# Designing a minibinder for a DUF4440 domain-containing protein

The target is a DUF4440 domain-containing protein from Pseudomonadota.

Target sequence: MNPAFYSLATVAVLTLSLATTEPAVATDAPTLAKAASDKTAEASHAGISQPATALADTLATQIAAVDFAVFDSFNKCAAPAELKKHAAFFTENVEFYHDTGGVTWNRKDMIANTEKYACGHYRRELVAGTMKVFPVKEFGAIEQGVHRFCSFETGNCDGLADFVIVWRKQDEQWKATRVLSYGHRTAEIKTD

Starting binder sequence: MMSRAEVDRILRALAPLDDDLSQEDYQAYSTLRYIANEAGEPLTDRQADRLRELYDRIQRRAA

This is the structural model for those sequences.
């Protein structure tokens, strides 16, 4: 992978996000359903309201939390311990599709590229208001949105891309199985 | 229900240990931290139980 990969934030490739609007947020993920069932049984016996339990267990909240966690470790991955935390959010056979960086076919190769090209160079931010979450029956969720990249060296935050992450939920853990980052482009920066 | 002050105390105690957490514990910690700090919502009783269980588990390993 050559230096042109990291200058993609400056390549003006028009991005078309044709994602359908207004996803339904499912509450039927197997682990969420188990937790809600336990609380519902207890609440039914006591006759007590359940509104606080329902808010905390939404699919959208779960995916927002895991997105934050996986990219918090990404943003700190110049430290080897943080890269290890980051890697643990992915399945061993994760596939990562980068529109100009190509494809990695497993966690080992994806993490090697992350260490070489991103750690200590960029941090990622989810662009507020762009996240959409779609349930995948008996499997997990699809997350999509827009993310921004900020260079540590320059402080420049004008790199944007569309992304998709396919999350598997198993035993109370979310792991990414597919990651797409595409439509890399430069956002216009308002200068004062 | 666990007070905000107790939540904050536990999260502060876990923060320096996060490099040493198992994958499962780190994801639980990160999720509860996000809900408490970034989403700004009070923890539910179930989430408070999970936080207390995590803290107790880590304390036992430190003993």

All structures and outcomes here are computed predictions, not laboratory measurements.

## 1. D18G and T31P

Q: What happens when the starting binder takes D18G and T31P together?

A: The variant underperforms badly in silico, so the start remains the working design. Originally, binder Asp18 forms a salt bridge with target Lys85, and binder Thr31 rests against target Ala65. After mutation, no reliable binding pose emerges. Glycine and proline both tend to destabilize helices, so either could be responsible.

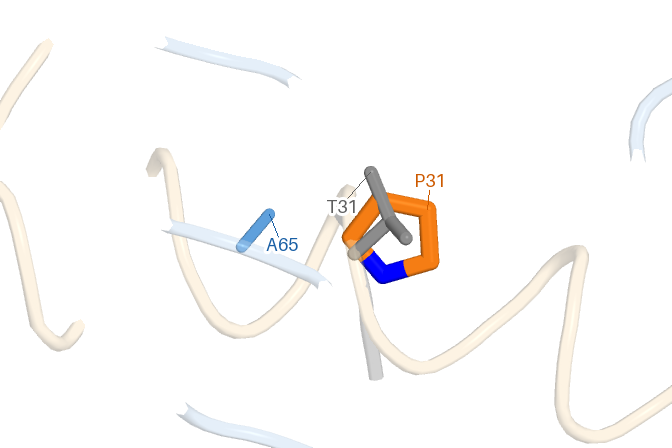
T31P near target Ala65, with the variant overlaid on the earlier pose, the old side chain in gray, the new in orange and target residues in blue. Throughout, dashed lines are the polar contacts of just the one model drawn; some don't hold up in repeat predictions, and the text doesn't count them.

## 2. P42A

Q: How does P42A, in a binder loop, fare?

A: It ties with the working design in silico and is not kept. Neither proline nor alanine makes lasting contact with the target here. Elsewhere, binder Arg46 loses its salt bridge to target Glu172, at no apparent cost.

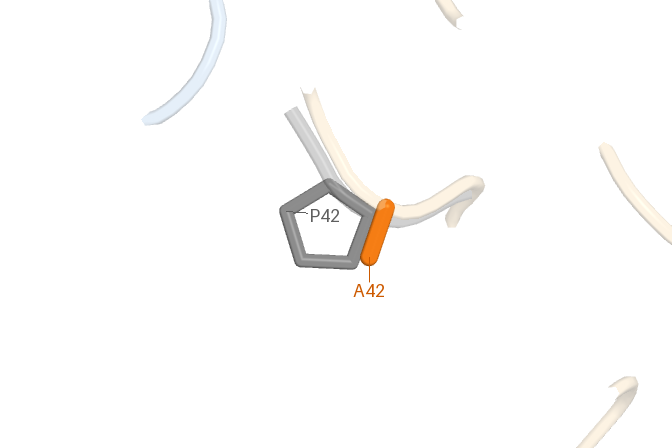
P42A, with no target residue near enough to draw.

## 3. D18G

Q: What does D18G do by itself?

A: It underperforms in silico and is dropped. The aspartate in the binder's first helix pairs with target Lys85, whereas the glycine variant cannot be placed with confidence. Losing a polar side chain, loosening the helix, or both may explain this. The setback is smaller than in variant 1, suggesting that T31P adds harm of its own.

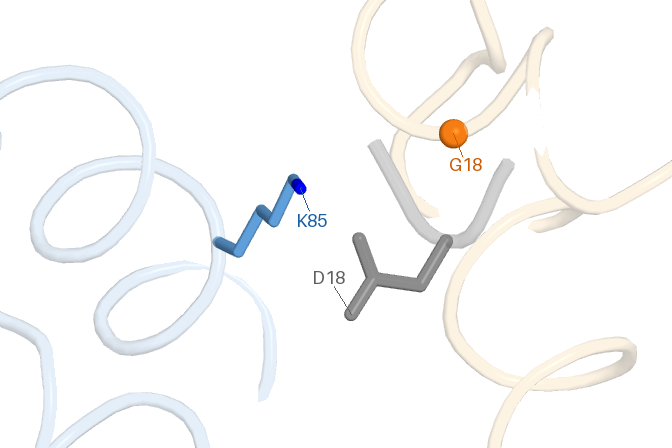
D18G beside target Lys85.

## 4. E24R

Q: What follows from reversing a charge in the second helix with E24R?

A: This variant outperforms the start in silico and becomes the working design. Binder Glu24 only grazes target Gln173, while arginine packs against it. A positive charge may also sit more comfortably near the target's acidic Asp171 and Glu172. The pose moves, and binder Arg46 lets go of target Glu172, so the gain may not be purely local.

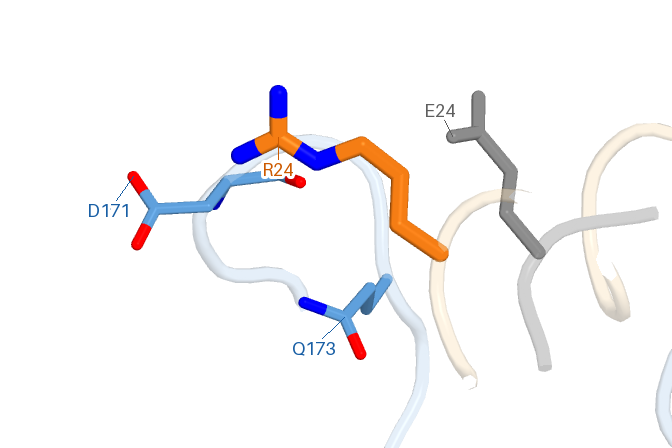
E24R with target Asp171 and Gln173.

## 5. D18Y, E38G and A39S

Q: How do D18Y, E38G and A39S perform as a set?

A: They underperform by a wide margin in silico and are discarded. Binder residue 18 trades its salt bridge with target Lys85 for a hydrogen bond to target Glu82. Binder residue 38 stops packing against target Phe68 and merely brushes target Pro30, while residue 39 has no stable contact before or after. In the shifted pose, binder Thr31, Ile35 and Thr44 gain contacts with target Val66, Ala65 and Asp57, respectively, but these evidently do not compensate. No single mutation can be blamed.

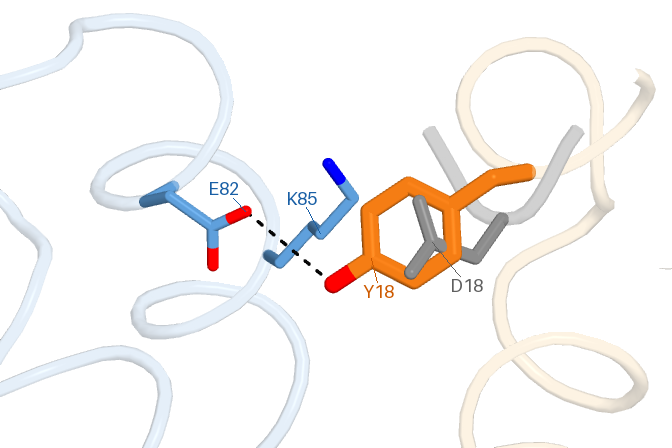
D18Y with target Glu82 and Lys85.

## 6. Q27D

Q: What is the effect of Q27D, in the second helix?

A: The result is severe underperformance in silico, and the working design stands. Binder Gln27 lies against target Phe89, Gln173 and Trp174 and hydrogen-bonds to the Trp174 backbone. With aspartate, the prediction finds no dependable pose. The shorter, charged side chain probably cannot reproduce glutamine's combination of reach and hydrogen bonding.

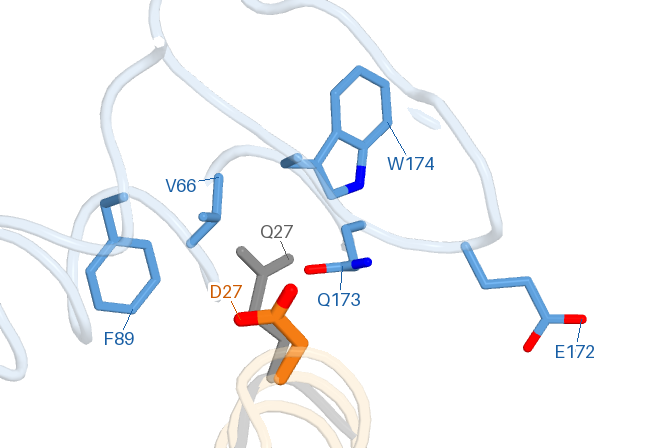
Q27D overlaid on the earlier pose, with target Val66, Phe89, Glu172, Gln173 and Trp174.

## 7. D18S

Q: What about serine in the first helix, as D18S?

A: The variant holds level in silico and is not adopted. Binder Ser18 hydrogen-bonds to target Lys85 in place of the salt bridge. Set beside the glycine result, this suggests that a small polar partner for the lysine is enough, even without a charge.

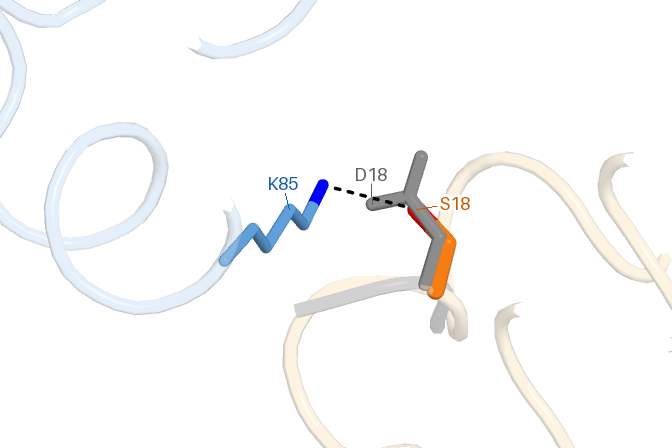
D18S next to target Lys85.

## 8. Q23F and Q27M

Q: How does the hydrophobic pair Q23F and Q27M compare?

A: It heavily underperforms the working design in silico and is rejected. Beforehand, binder Gln23 leans on target Ala88, and binder Gln27 holds the site around target Trp174. Afterwards, the binder's placement is uncertain. Methionine lacks glutamine's hydrogen-bonding amide, a plausible cause, though the bulky phenylalanine may contribute.

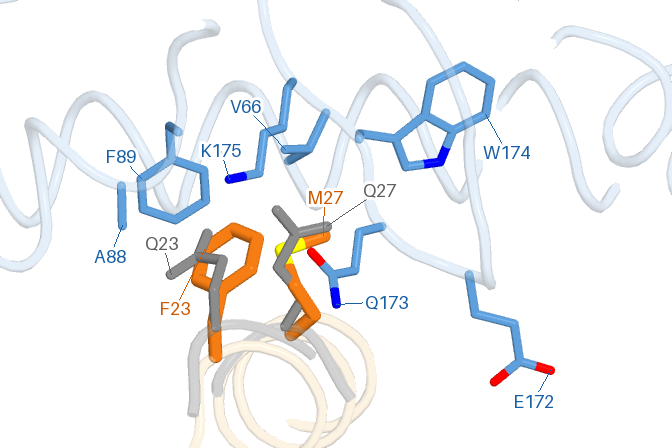
Q23F and Q27M among target Val66, Ala88, Phe89 and residues Glu172 through Lys175.

## 9. Q23E and E38F

Q: What comes of combining Q23E with E38F?

A: The pair outperforms the working design in silico, and both mutations join E24R. Binder Glu23 keeps the contact with target Ala88 and adds salt bridges to target Arg107 and Lys175, a natural match for an acid. Binder residue 38 leaves target Phe68 and, as phenylalanine, meets target Ala46 and Gln50.

The pose also changes: binder Thr31 reaches target Val66, binder Glu41 meets target Leu55, and binder Arg46 approaches the like-charged target Lys169. The salt bridges are an appealing explanation, but neither mutation is tested alone.

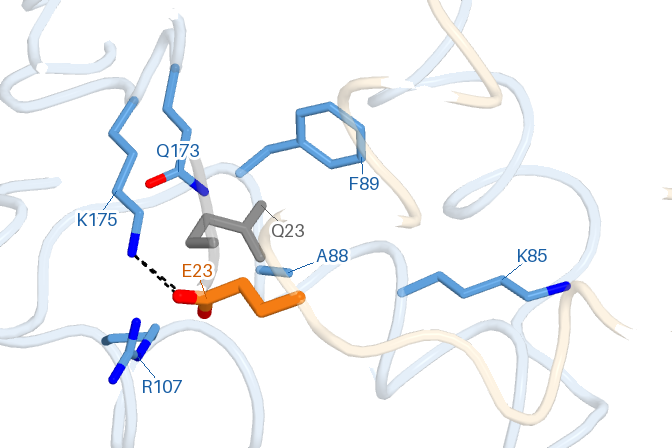
Q23E with target Lys85, Ala88, Phe89, Arg107, Gln173 and Lys175.

## 10. P16Q and Y34L

Q: Where do P16Q and Y34L leave the design?

A: They underperform sharply in silico, and neither is retained. Binder Pro16 hardly contacts target Thr31. Binder Tyr34, by contrast, nestles among target Glu42, His45, Ala46, Ala64, Ala65 and Phe68, hydrogen-bonding to His45 and the Ala46 backbone. The variant has no trustworthy pose. Losing the tyrosine's ring and hydroxyl is the likelier cause, although this pair cannot establish that.

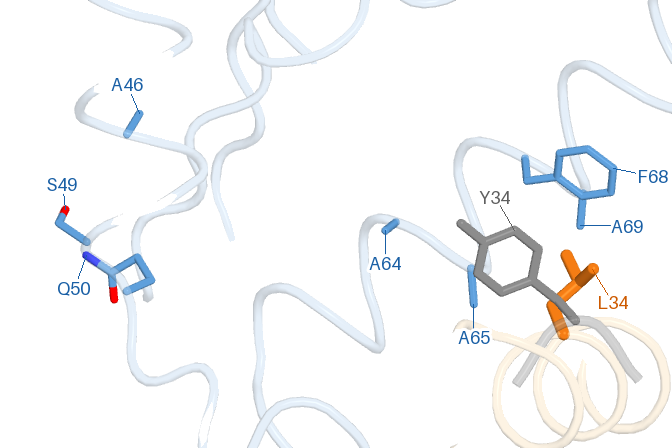
Y34L with target Ala46, Ser49, Gln50, Ala64, Ala65, Phe68 and Ala69.

## 11. D19Y and R46H

Q: What results from D19Y plus R46H?

A: In silico, the combination underperforms, so it is set aside. Binder Asp19 touches target Ala81 and forms a salt bridge with target Lys85, despite the nearby negative charge of target Glu82. Tyrosine packs against those same residues and hydrogen-bonds to Glu82, but gives up the salt bridge.

In the binder's third helix, histidine removes Arg46's close approach to target Lys169, yet reduces its salt bridge with target Glu172 to a glancing contact. Binder Glu41 also leaves target Leu55. The lost charge pairs may outweigh the relieved repulsion.

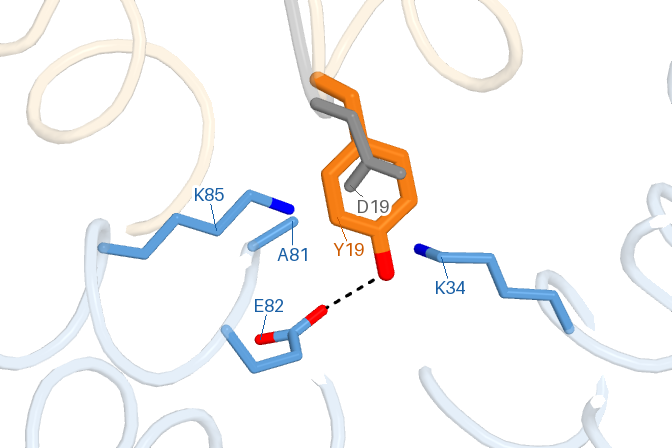
D19Y with target Lys34, Ala81, Glu82 and Lys85.

## 12. S30A, F38E and A39R

Q: How does the second helix respond to S30A, F38E and A39R?

A: The variant outperforms in silico and takes over as the working design, with residue 38 back to its original glutamate. That residue leaves target Ala46 and Gln50 and returns to target Phe68. Binder Ser30 skims target Glu42, Ala69 and Phe89, while alanine skims only Ala69. Binder residue 39, previously without a stable contact, now lightly touches target Thr61 and Ala64.

As the pose adjusts, binder Arg33 gains a salt bridge to target Asp72. Binder Arg24, Glu41 and Arg50 lose their contacts with target Gln173, Leu55 and Glu172, respectively. Better overall seating or alanine's preference for helices may help, but the contacts do not single out a cause.

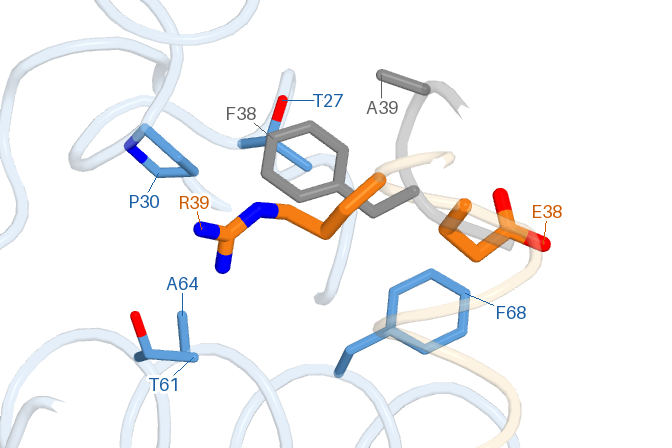
F38E and A39R, with the old binder overlaid on the new pose, near target Thr27, Pro30, Thr61, Ala64 and Phe68.

## 13. Y34L

Q: How does Y34L behave on its own?

A: It underperforms drastically in silico, leaving the working design unchanged. Binder Tyr34 now covers target Ala64, Ala65 and Phe68, and leucine yields no convincing pose. This isolates the mutation and suggests that the patch needs a broad aromatic ring, not just a hydrophobic side chain.

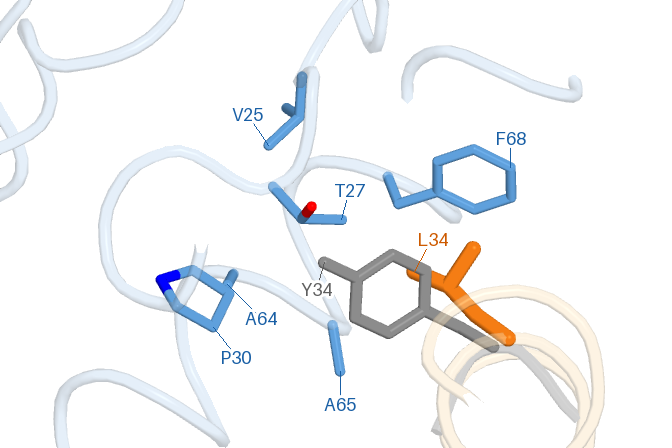
Y34L overlaid on the earlier pose, with target Val25, Thr27, Pro30, Ala64, Ala65 and Phe68.

## 14. Q27R, Y34M and E41S

Q: What do Q27R, Y34M and E41S do together?

A: Large underperformance in silico rules this set out. It replaces binder Gln27, which bonds to the target Trp174 backbone, and binder Tyr34, which rests on target Ala64, Ala65 and Phe68. Binder Glu41, in a loop, has no persistent contact to lose. No clear pose remains. The mutations at 27 and 34 are both suspects, but their effects cannot be separated.

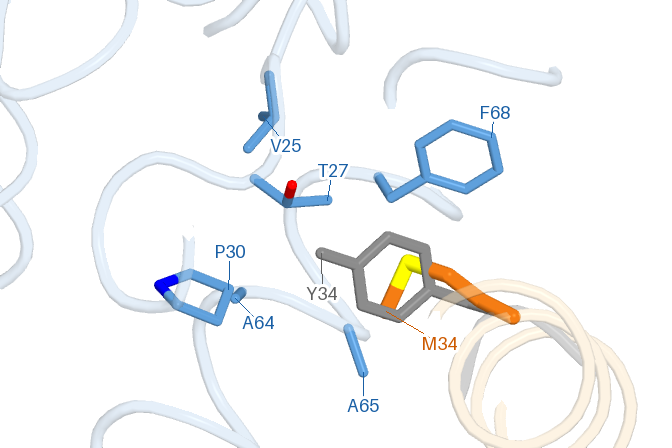
Y34M overlaid on the earlier pose, with target Val25, Thr27, Pro30, Ala64, Ala65 and Phe68.

## 15. Q27L

Q: What happens with the single mutation Q27L?

A: The variant greatly underperforms in silico and is not carried forward. Binder Leu27 packs against target Ala88, Phe89, Gln173 and Lys175, but loses glutamine's packing and hydrogen bond with target Trp174. The binder shifts, and its Asp19, Glu23 and Arg24 gain contacts with target Ala81, Arg107 and Gln173, respectively. Meanwhile, binder Ile35 leaves target Thr61 and binder Gln47 leaves target Asp57. Hydrophobic packing apparently cannot replace the bond that helps position the helix.

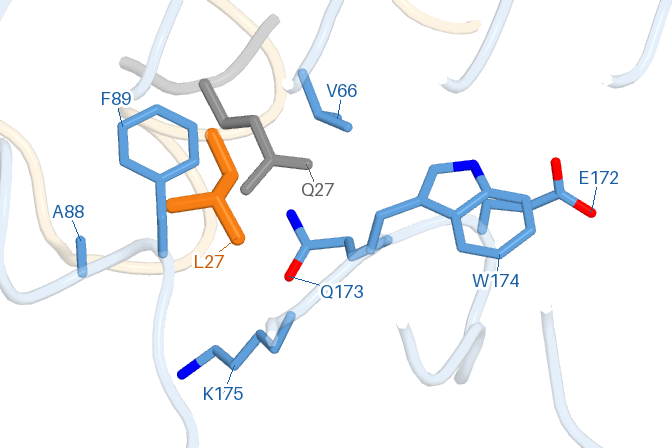
Q27L among target Val66, Ala88, Phe89 and residues Glu172 through Lys175.

## 16. D19F

Q: How does an aromatic ring introduced by D19F fare?

A: It underperforms steeply in silico, and the aspartate stays. Binder Asp19 pairs with target Lys85 while lying close to target Glu82, and the phenylalanine variant has no well-defined pose. As with the tyrosine tried here, the salt bridge seems worth more than relief from the neighboring negative charge.

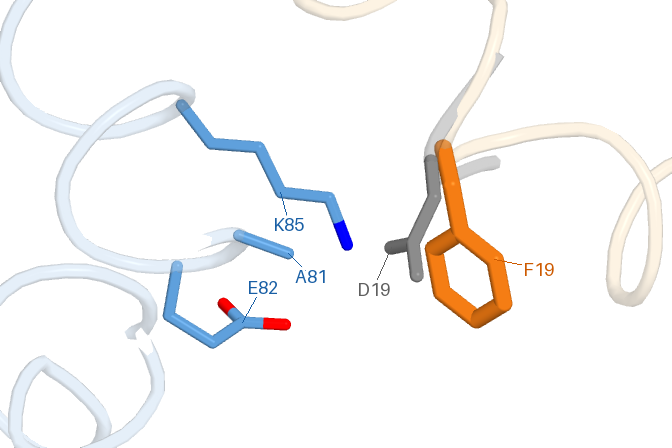
D19F overlaid on the earlier pose, with target Ala81, Glu82 and Lys85.

## 17. T31F and R39W

Q: What is the outcome of T31F with R39W?

A: The pair underperforms in silico and is left out. Binder residue 31 exchanges packing on target Ala65 and Val66 for target Thr61, Gln62 and Ala65. Binder Trp39 presses against target Thr61, which arginine only brushes. The pose moves, bringing binder Arg24 against target Glu172 and Gln173. However, binder Arg33 loses target Asp72, and binder Ile35 loses target Thr61 and Ala65. Either large ring may be pushing the helix out of position.

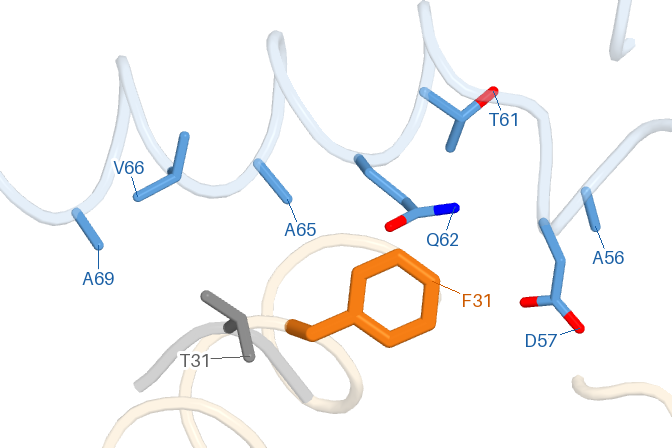
T31F with target Ala56, Asp57, Thr61, Gln62, Ala65, Val66 and Ala69.

## What the predictions favor

The best design is variant 12, which carries Q23E, E24R, S30A and A39R. It far outperforms the start in silico, and its interface is predicted with confidence.

Final binder sequence: MMSRAEVDRILRALAPLDDDLSERDYQAYATLRYIANERGEPLTDRQADRLRELYDRIQRRAA

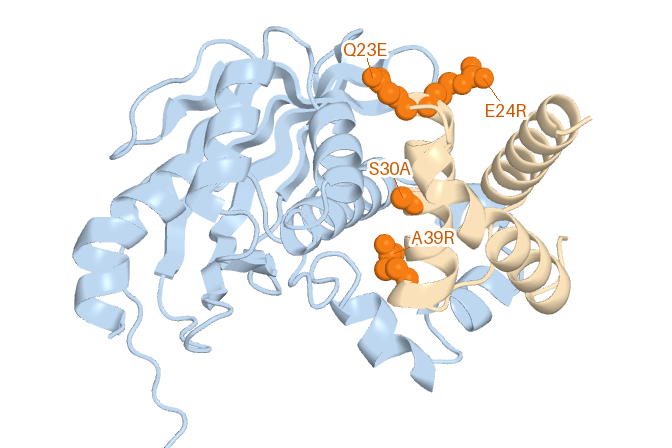
The final complex, with the target in pale blue, the binder in pale orange and side chains that differ from the start as orange spheres.

The predictions favor an interface built on the binder's second helix. Its clearest requirements are glutamine at 27, bonding to the target Trp174 backbone, and tyrosine at 34, covering target Ala64, Ala65 and Phe68. Binder Tyr26, Thr31, Ile35 and Glu38 supply the surrounding packing, while binder Thr44 and Gln47 reach target Ala56 and Asp57. These supporting residues are not tested individually.

Around this core, the models favor complementary charges. Target Lys85 is best served by aspartate at binder position 19 and either aspartate or serine at 18. Binder Glu23 pairs with target Lys175, and binder Arg33 with target Asp72, though neither pairing's benefit is isolated. Arginine is preferred over glutamate at binder position 24.

The predictions argue against replacing binder Gln27 or Tyr34, putting glycine at 18, or placing aromatic rings at 19. With less certainty, they also discourage proline at 31 and large rings at 31 and 39 together.